# A nanobody interface with a Bro-N domain-containing protein

## The starting interface

The starting design is a 126-residue nanobody that sits against a Bro-N domain-containing protein from the Bacillus cereus group, mainly through its third binding loop, CDR3, with support from CDR1. All structures and outcomes described here are computed predictions, and no binding has been measured.

The target sequence, possibly one domain of the protein, is: MEKLQVFNHSEFGLLRVIQLDGQEMFDLENAAWSLGYTKVAKGRMYLRKDRINKVIQKADISVVVRDGQPYITEDGLYEFIFEAGTDKSK

The starting nanobody is: QVQLQESGGGLVQAGGSLRLSCAASGNIRKILEMGWYRQAPGKERELVASISSDGSTYYADSVKGRFTISRDNAKNTVYLQMNSLKPEDTAVYYCAASLFVSRRYRDDSAGGWNYWGQGTQVTVSS

Modelled complex:
């Protein structure tokens, strides 16, 4: 992956980024994990595919797969941030 | 806004074969994964096989080597070829489609799929 980069994003910390047709595309798995789109089941942590799919559908996000990994635009990242919301359960 | 239509279920003797089809229609451009679930009486719905938009496949251990999932992109149709069928394969088989794919951190629960078909019965007699 000659164009794979890692950015220190202000909201996400380290993210995988690729260039696709002159546009930066961000690793959705990294982002979803960092934003807490996760759950524990059977002693292991998993991505919450149900929550992720709701955001994609609600915001009409286009997901691009490259080398088996899902990528989205920066605008897509901000949609996931909005839907993660502020948790008041602390 | 996406419709999934299953076909190809039926009654077959143990050792036999069936081919299930799932045709997708509607706003299908953003579907990234399609798959087959099955549910036997009194059991949880389980993921049997899936295929992603890049052609990558998944199979449950119980069906590896016997079942093959494939996709005809021109027809927007996914197939499940089921060979060497056993009585324990008896179930309602459901087609499902998802707008997201992740293999490393996947939750296999049914809640992670956006669209579902109505199901087709497969019965394997001994």
């Amino acid at each position: 992956m000659e164009k794979l980069q890692v950015f220190n994003h202000s909201e996400f910390g380290l993210l995988r980024v690729i260039q696709l047709d002159g546009q930066e595309m961000f690793d959705l798995e990294n982002a979803a994990w960092s934003l807490g789109y996760t759950k524990v089941a059977k002693g292991r942590m998993y991505l919450r595919k149900d929550r992720i799919n709701k955001v994609i559908q609600k915001a009409d996000i286009s997901v691009v797969v490259r080398d088996g990994q899902p990528y989205i635009t920066e605008d897509g990242l901000y949609e996931f941030i909005f839907e993660a919301g502020t948790d008041k359960s602390k | 806004q996406v419709q999934l239509q299953e076909s190809g279920g039926g009654l077959v003797q143990a050792g036999g074969s069936l081919r299930l089809s799932c045709a997708a229609s509607g706003n299908i451009r953003k579907i990234l994964e399609m798959g087959w679930y099955r549910q036997a009486p009194g059991k949880e719905r389980e993921l049997v096989a899936s295929i992603s938009s890049d052609g990558s496949t998944y199979y449950a251990d119980s069906v590896k080597g016997r079942f093959t999932i494939s996709r005809d992109n021109a027809k927007n149709t996914v197939y499940l070829q089921m060979n060497s069928l056993k009585p324990e394969d008896t179930a309602v088989y459901y087609c499902a489609a998802s707008l997201f794919v992740s293999r490393r951190y996947r939750d296999d629960s049914a809640g992670g799929w956006n669209y579902w078909g109505q199901g087709t019965q497969v019965t394997v007699s001994s």

Numbering is sequential along each chain and follows no antibody scheme. In CDR3, Phe100 lies among target Leu28, Lys49, Ile52, Ile56 and Pro70, with Leu99 alongside. The binder's Ser98 and Asn114, and the backbones of its Phe100 and Gly112, hydrogen-bond to target Asn53. Salt bridges join binder Lys30, Glu33 and Asp107 to target Asp60, Lys49 and Lys39, respectively. Each design is made from the running best, initially this one, and compared with it.

## CDR3 and the neighbouring loops

The Asp107Leu design is assessed first, and its predicted binding is far weaker than that of the running best. The aspartate rests against target Lys39 and pairs with its charge, whereas the leucine variant cannot be placed reliably on the target. Leucine is similar in size but uncharged, so the missing salt bridge is the likely cause.

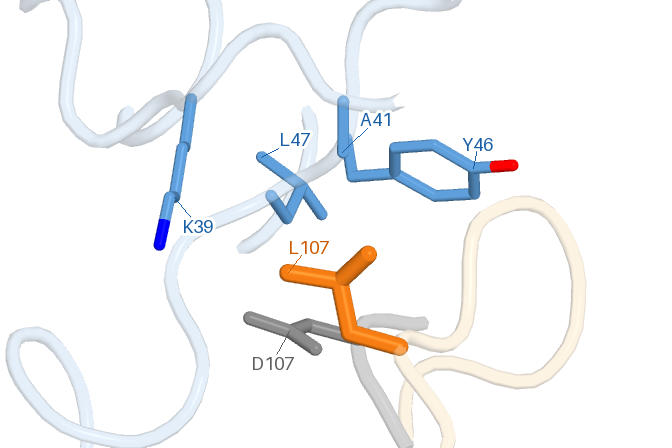
Asp107Leu, with the old side chain in gray, the new one in orange, and target Lys39, Ala41, Tyr46 and Leu47 in blue. Only one of the repeated predictions is pictured each time, with dashes for its possible hydrogen bonds; a bond that most other predictions lack is treated as absent in the text.

Ser53Tyr, Arg104Leu and Asn114His together seem to hurt predicted binding severely. Beforehand, binder Ser53 only grazes target Val65 and Arg104 has no stable partner, while Asn114 hydrogen-bonds to target Asn53 and Gln57. The variant has no dependable binding position. Disruption of the asparagine's bonds is plausible, although the three mutations cannot be separated.

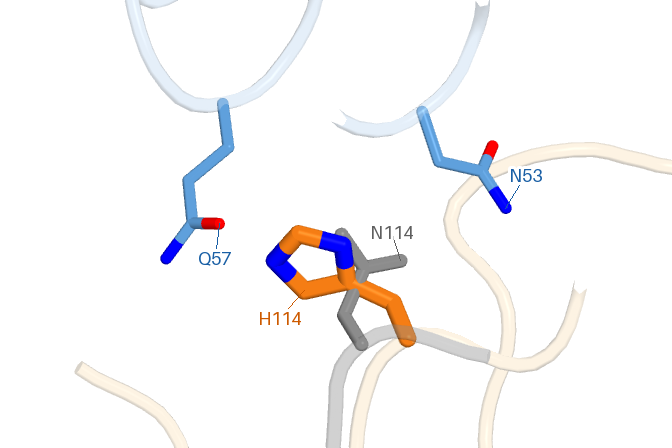
Asn114His beside target Asn53 and Gln57.

In the Leu32Asp design, the modelled association is far weaker than in the running best. This CDR1 leucine leans on target Val63, and with aspartate the docking becomes uncertain. A carboxylate is costly to strip of water, and a valine surface probably offers it nothing in return.

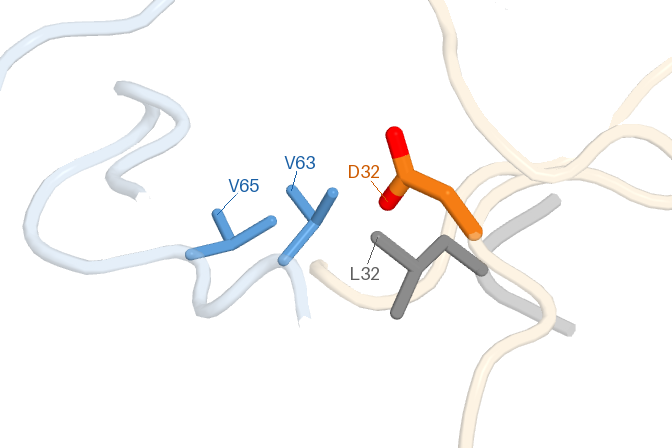
Leu32Asp with target Val63 and Val65.

Owing to Ser102Val, the complex is predicted to weaken greatly. The CDR3 serine touches target Glu29 and hydrogen-bonds to it, but the valine design finds no settled orientation. Exchanging a hydroxyl for a branched hydrocarbon presumably deprives the glutamate of a partner and may crowd it.

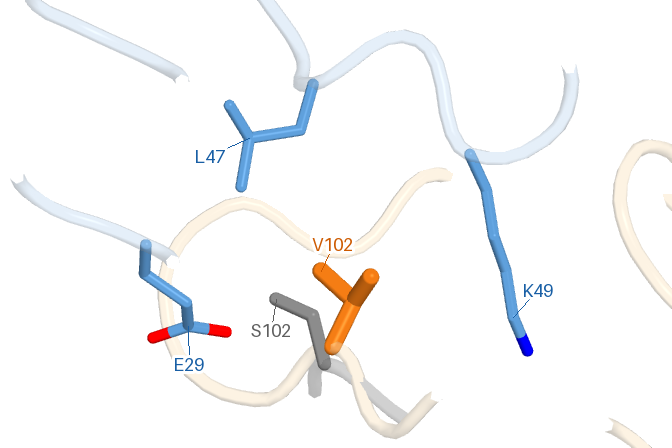
Ser102Val near target Glu29, Leu47 and Lys49.

As I read the prediction, Leu32Gly is a loss for binding. Glycine removes the side chain that meets target Val63, and the resulting complex is too uncertain to describe. Both the lost contact and a more flexible CDR1 could contribute.

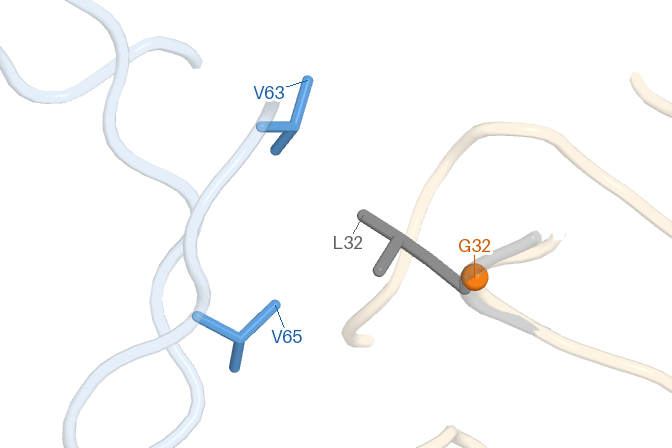
Leu32Gly, laid onto the earlier design's pose, with target Val63 and Val65.

For the design combining Leu99Val, Tyr105Trp and Gly111Arg, computed binding is far weaker than that of the running best. Binder Leu99 covers target Ile56 and Gln57, Tyr105 lies against target Trp33 and Leu47, and Gly111 skims target Asp50. No reliable arrangement emerges for the variant. Valine may reach too little of the surface, or either larger residue may not fit.

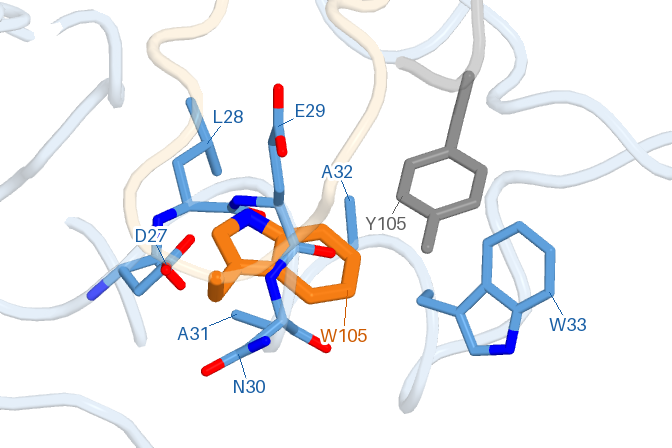
Tyr105Trp, superimposed on the earlier design's pose, with target residues Asp27 to Trp33.

Leu99Phe, Arg103Tyr and Gly112Pro jointly appear very harmful to modelled binding. Before mutation, Leu99 meets target Ile56 and Gln57, Arg103 brushes target Glu29, and the Gly112 backbone bonds to target Asn53. The new contacts cannot be assigned with confidence. Proline restricts the backbone and lacks an amide hydrogen, which makes it a suspect, but the two new rings may share the blame.

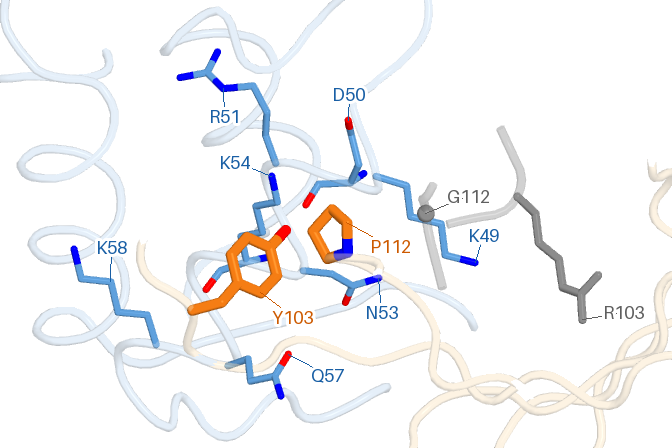
Arg103Tyr and Gly112Pro, laid onto the earlier design's pose, with target residues including Lys49, Asn53 and Gln57.

With Arg106Tyr, the predicted hold on the target is weaker than in the running best. The arginine makes only glancing contact with target Tyr46, yet the tyrosine design has no well-defined placement. So marginal a contact does not explain the result.

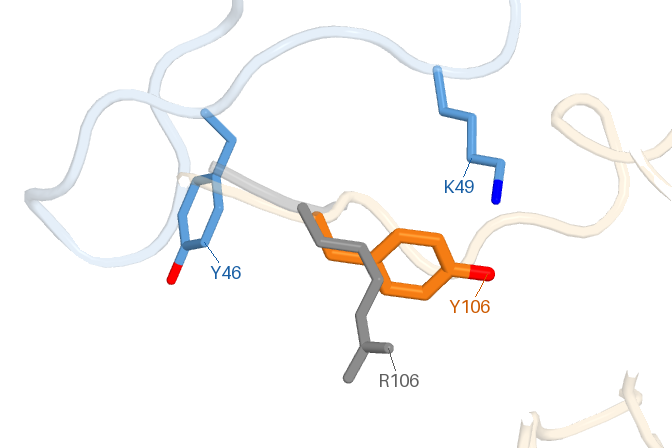
Arg106Tyr near target Tyr46 and Lys49.

## The target's valine patch and the middle of CDR3

Owing to Leu32Asn, Ser52Thr and Gly111Ser, the modelled complex strengthens, and all three are carried forward in the new running best. Where leucine simply rested on target Val63, Asn32 hydrogen-bonds to that residue's backbone and lies against target Val65. Binder Thr52 just reaches Val65, where serine had no steady contact, and Ser111 skims target Asp50 as glycine did.

Elsewhere, binder Asp54 and Val101 settle against target Val65, and Asp54 bonds to the backbone of target Gly68, while binder Lys30 loses its hydrogen bond to target Ser62. A neutral amide may suit this patch because polar backbone is accessible beside the valines, though this design alone cannot apportion the credit.

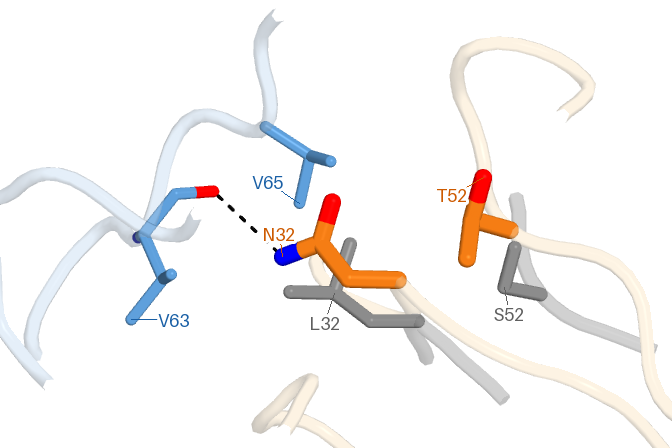
Leu32Asn and Ser52Thr with target Val63 and Val65.

I take Phe100Gly to be a large loss for predicted binding. The ring spans target Leu28, Lys49, Ile52, Ile56 and Pro70, whereas glycine scarcely reaches Asn53 and Ile56. Binder Val101 gains contact with target Pro70, but the links from binder Glu33 to target Lys49 and from binder Ser102 to target Glu29 disappear. The ring probably both fills a hydrophobic site and steadies the surrounding loops.

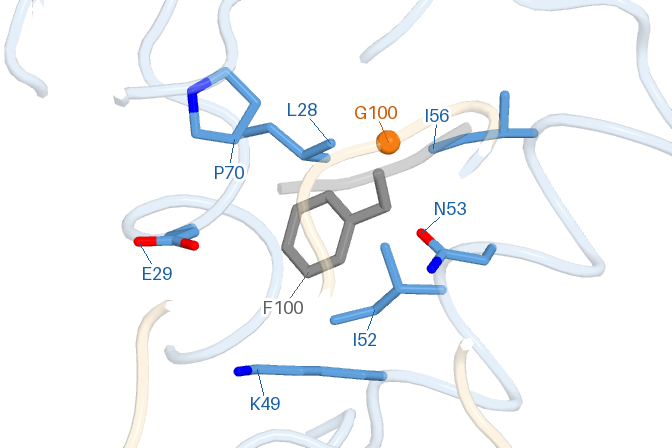
Phe100Gly among target residues including Leu28, Ile52, Ile56 and Pro70.

The Arg103Ser design has predicted binding on par with that of the running best, and is not retained. The arginine now bonds to the backbone of target Asp67 and lies along target Gly68 and Gln69. Serine keeps a backbone hydrogen bond to target Glu29 and adds side-chain bonds to Glu29 and Gln69. One set of polar contacts apparently substitutes for the other, or neither contributes much.

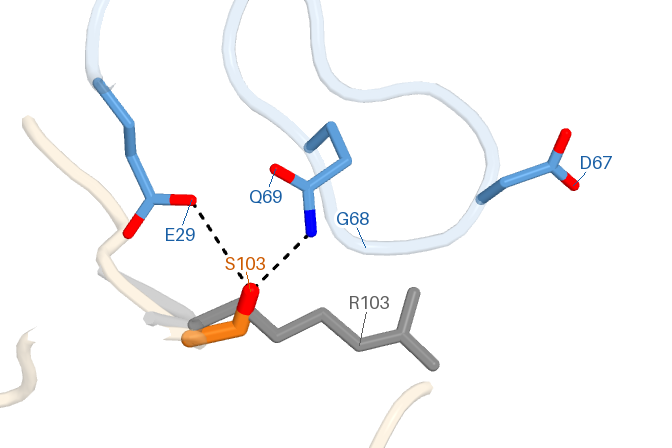
Arg103Ser with target Glu29, Asp67, Gly68 and Gln69.

The reversion Asn32Leu seems to hurt computed binding badly. Leucine touches both target Val63 and Val65 but cannot make the hydrogen bond to the Val63 backbone. Because binder Thr52 and Ser111 remain, this design isolates the importance of Asn32 in their company. Its neutral, hydrogen-donating amide is the likely reason, since leucine, glycine and aspartate all lack one.

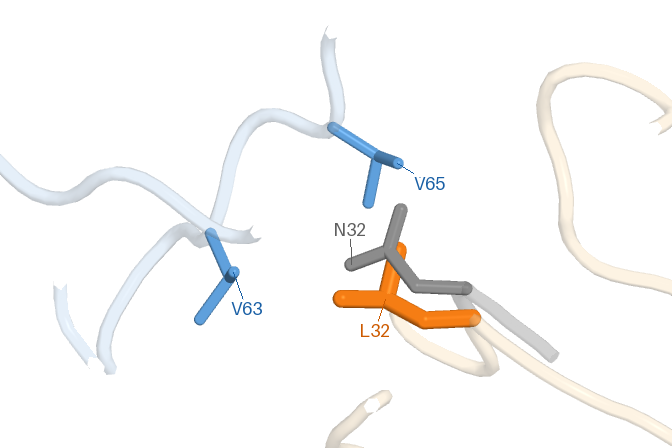
Asn32Leu beside target Val63 and Val65.

## Around target Glu29, Lys49 and Asn53

In the design carrying Ser102Ala, Arg104Tyr and Gly112Ser, the expected association is weaker than in the running best. Ala102 loses the hydrogen bond to target Glu29, and Tyr104 lies against target Glu29 and Gln69 where arginine formed a salt bridge with the glutamate. Ser112 keeps the backbone bond to target Asn53 and adds contact with target Lys49. Poorer pairing of Glu29 would agree with Ser102Val, but no mutation is isolated here.

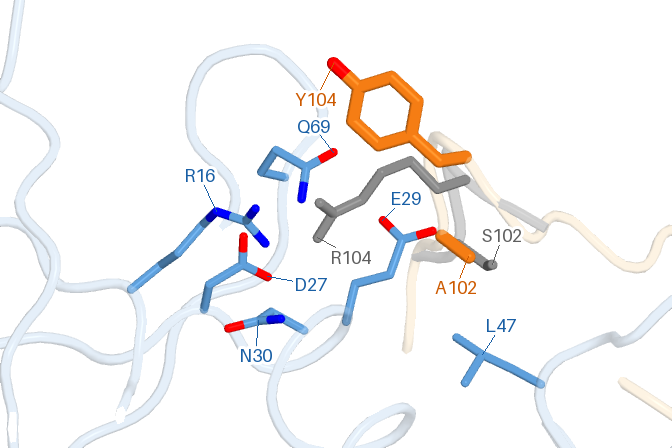
Arg104Tyr and Ser102Ala near target residues including Glu29, Leu47 and Gln69.

Under Leu99Val, Arg104Tyr and Arg106Tyr, the predicted complex weakens sharply. The mutations shorten the side chain on target Ile56 and Gln57, remove the charge paired with target Glu29, and replace the arginine near target Tyr46. No trustworthy geometry results. Arg106Tyr is unfavorable alone in the starting design and may contribute here as well.

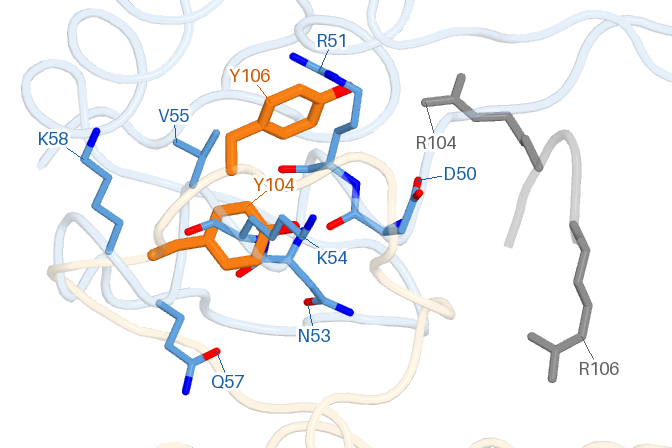
Arg104Tyr and Arg106Tyr, superimposed on the earlier design's pose, with target residues including Asp50, Asn53 and Gln57.

On my reading, Asn114Ser is a loss for modelled binding. Asparagine rests on target Asn53 and hydrogen-bonds to it, while serine hardly touches it and is probably too short. New contacts elsewhere, including a bond from the binder's Leu99 backbone to Asn53, evidently do not compensate.

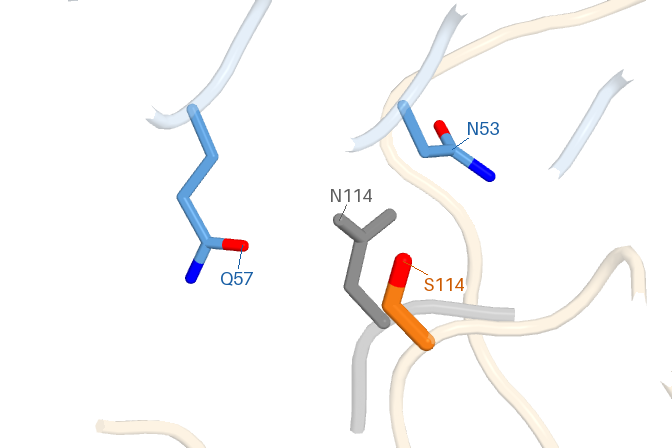
Asn114Ser with target Asn53 and Gln57.

The Gly112Trp design is predicted to bind more weakly than the running best. Tryptophan leans on target Lys49, and its backbone hydrogen bond goes there in place of target Asn53. Binder Glu33 loses its salt bridge to Lys49, and binder Ser98 and Phe100 lose their bonds to Asn53. The added bulk seems to gain local contact at the expense of the wider polar network.

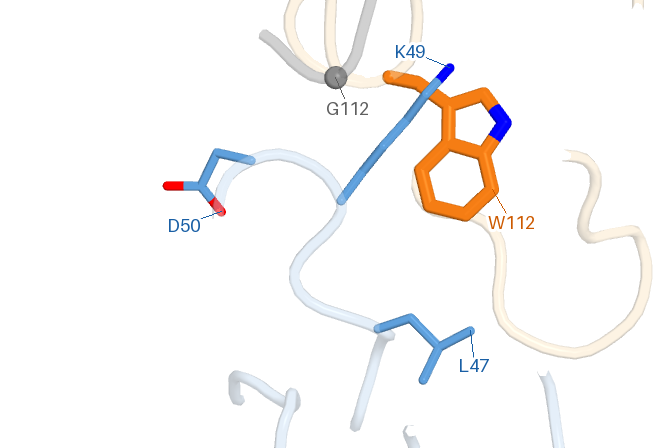
Gly112Trp near target Leu47, Lys49 and Asp50.

Asn32Ala, Ser111Thr and Gly112Met together appear to hurt predicted binding. Ala32 gives up the bond to the target Val63 backbone, and Thr111 loses a faint contact with target Asp50. Met112 keeps its backbone bond to target Asn53 but presses on target Lys49, and binder Glu33, Ser98 and Phe100 lose the same links as with tryptophan. Either the missing amide or the bulk at position 112 could account for the decline.

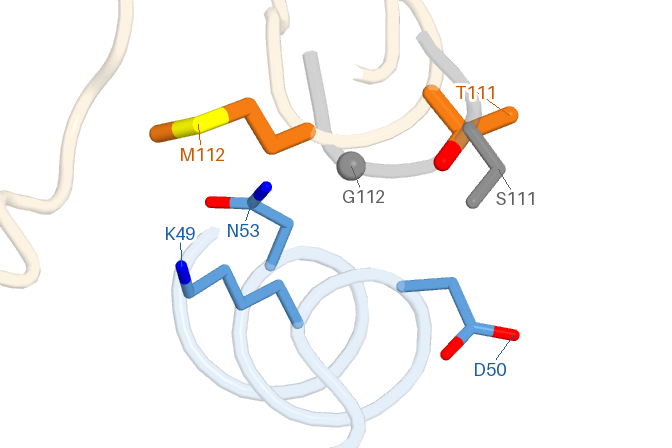
Gly112Met and Ser111Thr with target Lys49, Asp50 and Asn53.

Owing to Arg103Leu, the complex is predicted to strengthen, and this design becomes the running best. Leucine only brushes target Glu29 and Gly68, giving up the arginine's hydrogen bonds to target Glu29 and Asp67, and binder Arg104 also loses its backbone bond to Glu29. In exchange, binder Ser102 and Tyr105 close against Glu29, and binder Lys30 regains its bond to target Ser62. The leucine's own contacts do not explain the gain, which may come from better seating of its neighbours.

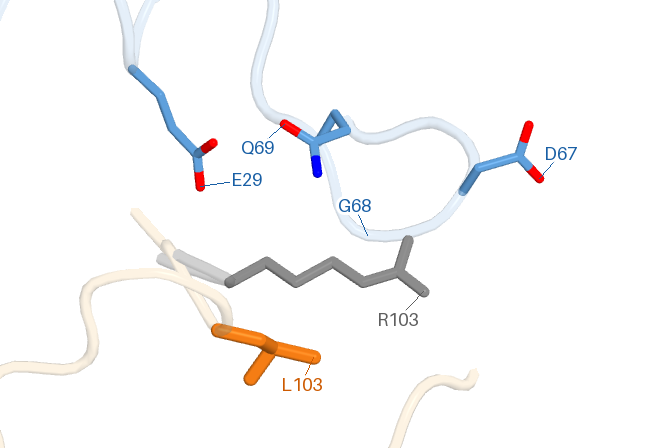
Arg103Leu with target Glu29, Asp67, Gly68 and Gln69.

As I see it, Glu33Val is a large loss for computed binding. This CDR1 glutamate forms a salt bridge with target Lys49, whereas valine has no lasting contact. Binder Asp107 also loses its bond to the Lys49 backbone, and binder Lys30 and Ser102 sit less closely on the target. New salt bridges from binder Arg104 to target Asp27 and Glu29 do not make up the difference, suggesting that the pairing with Lys49 matters particularly.

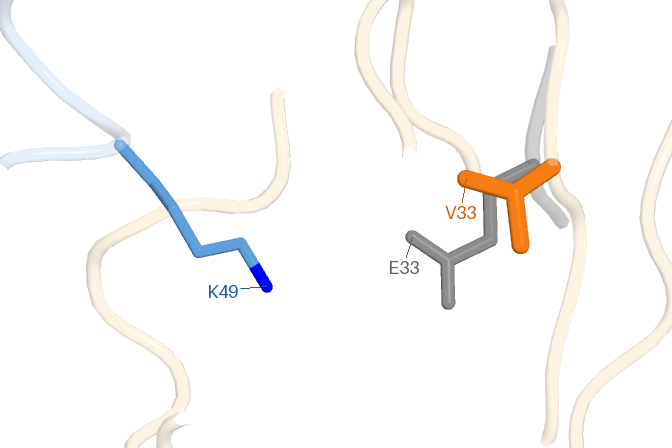
Glu33Val beside target Lys49.

## The interface as a whole

The overall best design carries Leu32Asn, Ser52Thr, Arg103Leu and Gly111Ser. It is predicted to bind far better than the starting design, although confidence in its interface is only moderate.

Its sequence is: QVQLQESGGGLVQAGGSLRLSCAASGNIRKINEMGWYRQAPGKERELVASITSDGSTYYADSVKGRFTISRDNAKNTVYLQMNSLKPEDTAVYYCAASLFVSLRYRDDSASGWNYWGQGTQVTVSS

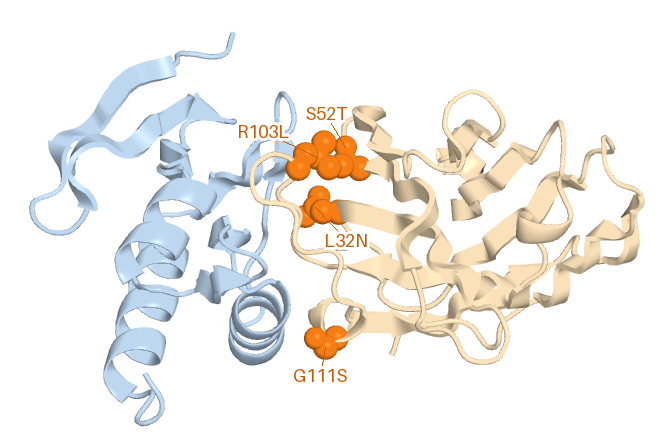
The whole final complex, with the target in pale blue, the binder in pale orange and the side chains that differ from the start as orange spheres.

The predictions favor a hydrophobic anchor surrounded by well-placed polar groups. The anchor is a large nonpolar side chain at binder position 100, here phenylalanine against target Leu28, Ile52, Ile56 and Pro70. Binder Leu99 and Tyr105 extend the nonpolar contact, though neither is tested alone. Around them, the favored binder offers a neutral amide at 32 for the target Val63 backbone, acids at 33 and 107 for target Lys49 and Lys39, a small hydroxyl at 102 for target Glu29, and asparagine at 114 for target Asn53. Glycine is preferred at 112, apparently because it leaves room near Lys49. At 103, leucine is favored over arginine or serine, and at 106 arginine over tyrosine, for reasons the contacts leave open.

The predictions argue against removing the anchor, replacing the acids or Ser102 with hydrophobic residues, placing aspartate or glycine at 32, shortening Asn114, or adding bulk at 112. On this target, extra contact is not expected to help when it costs the polar links to Lys49, Asn53 or the Val63 backbone.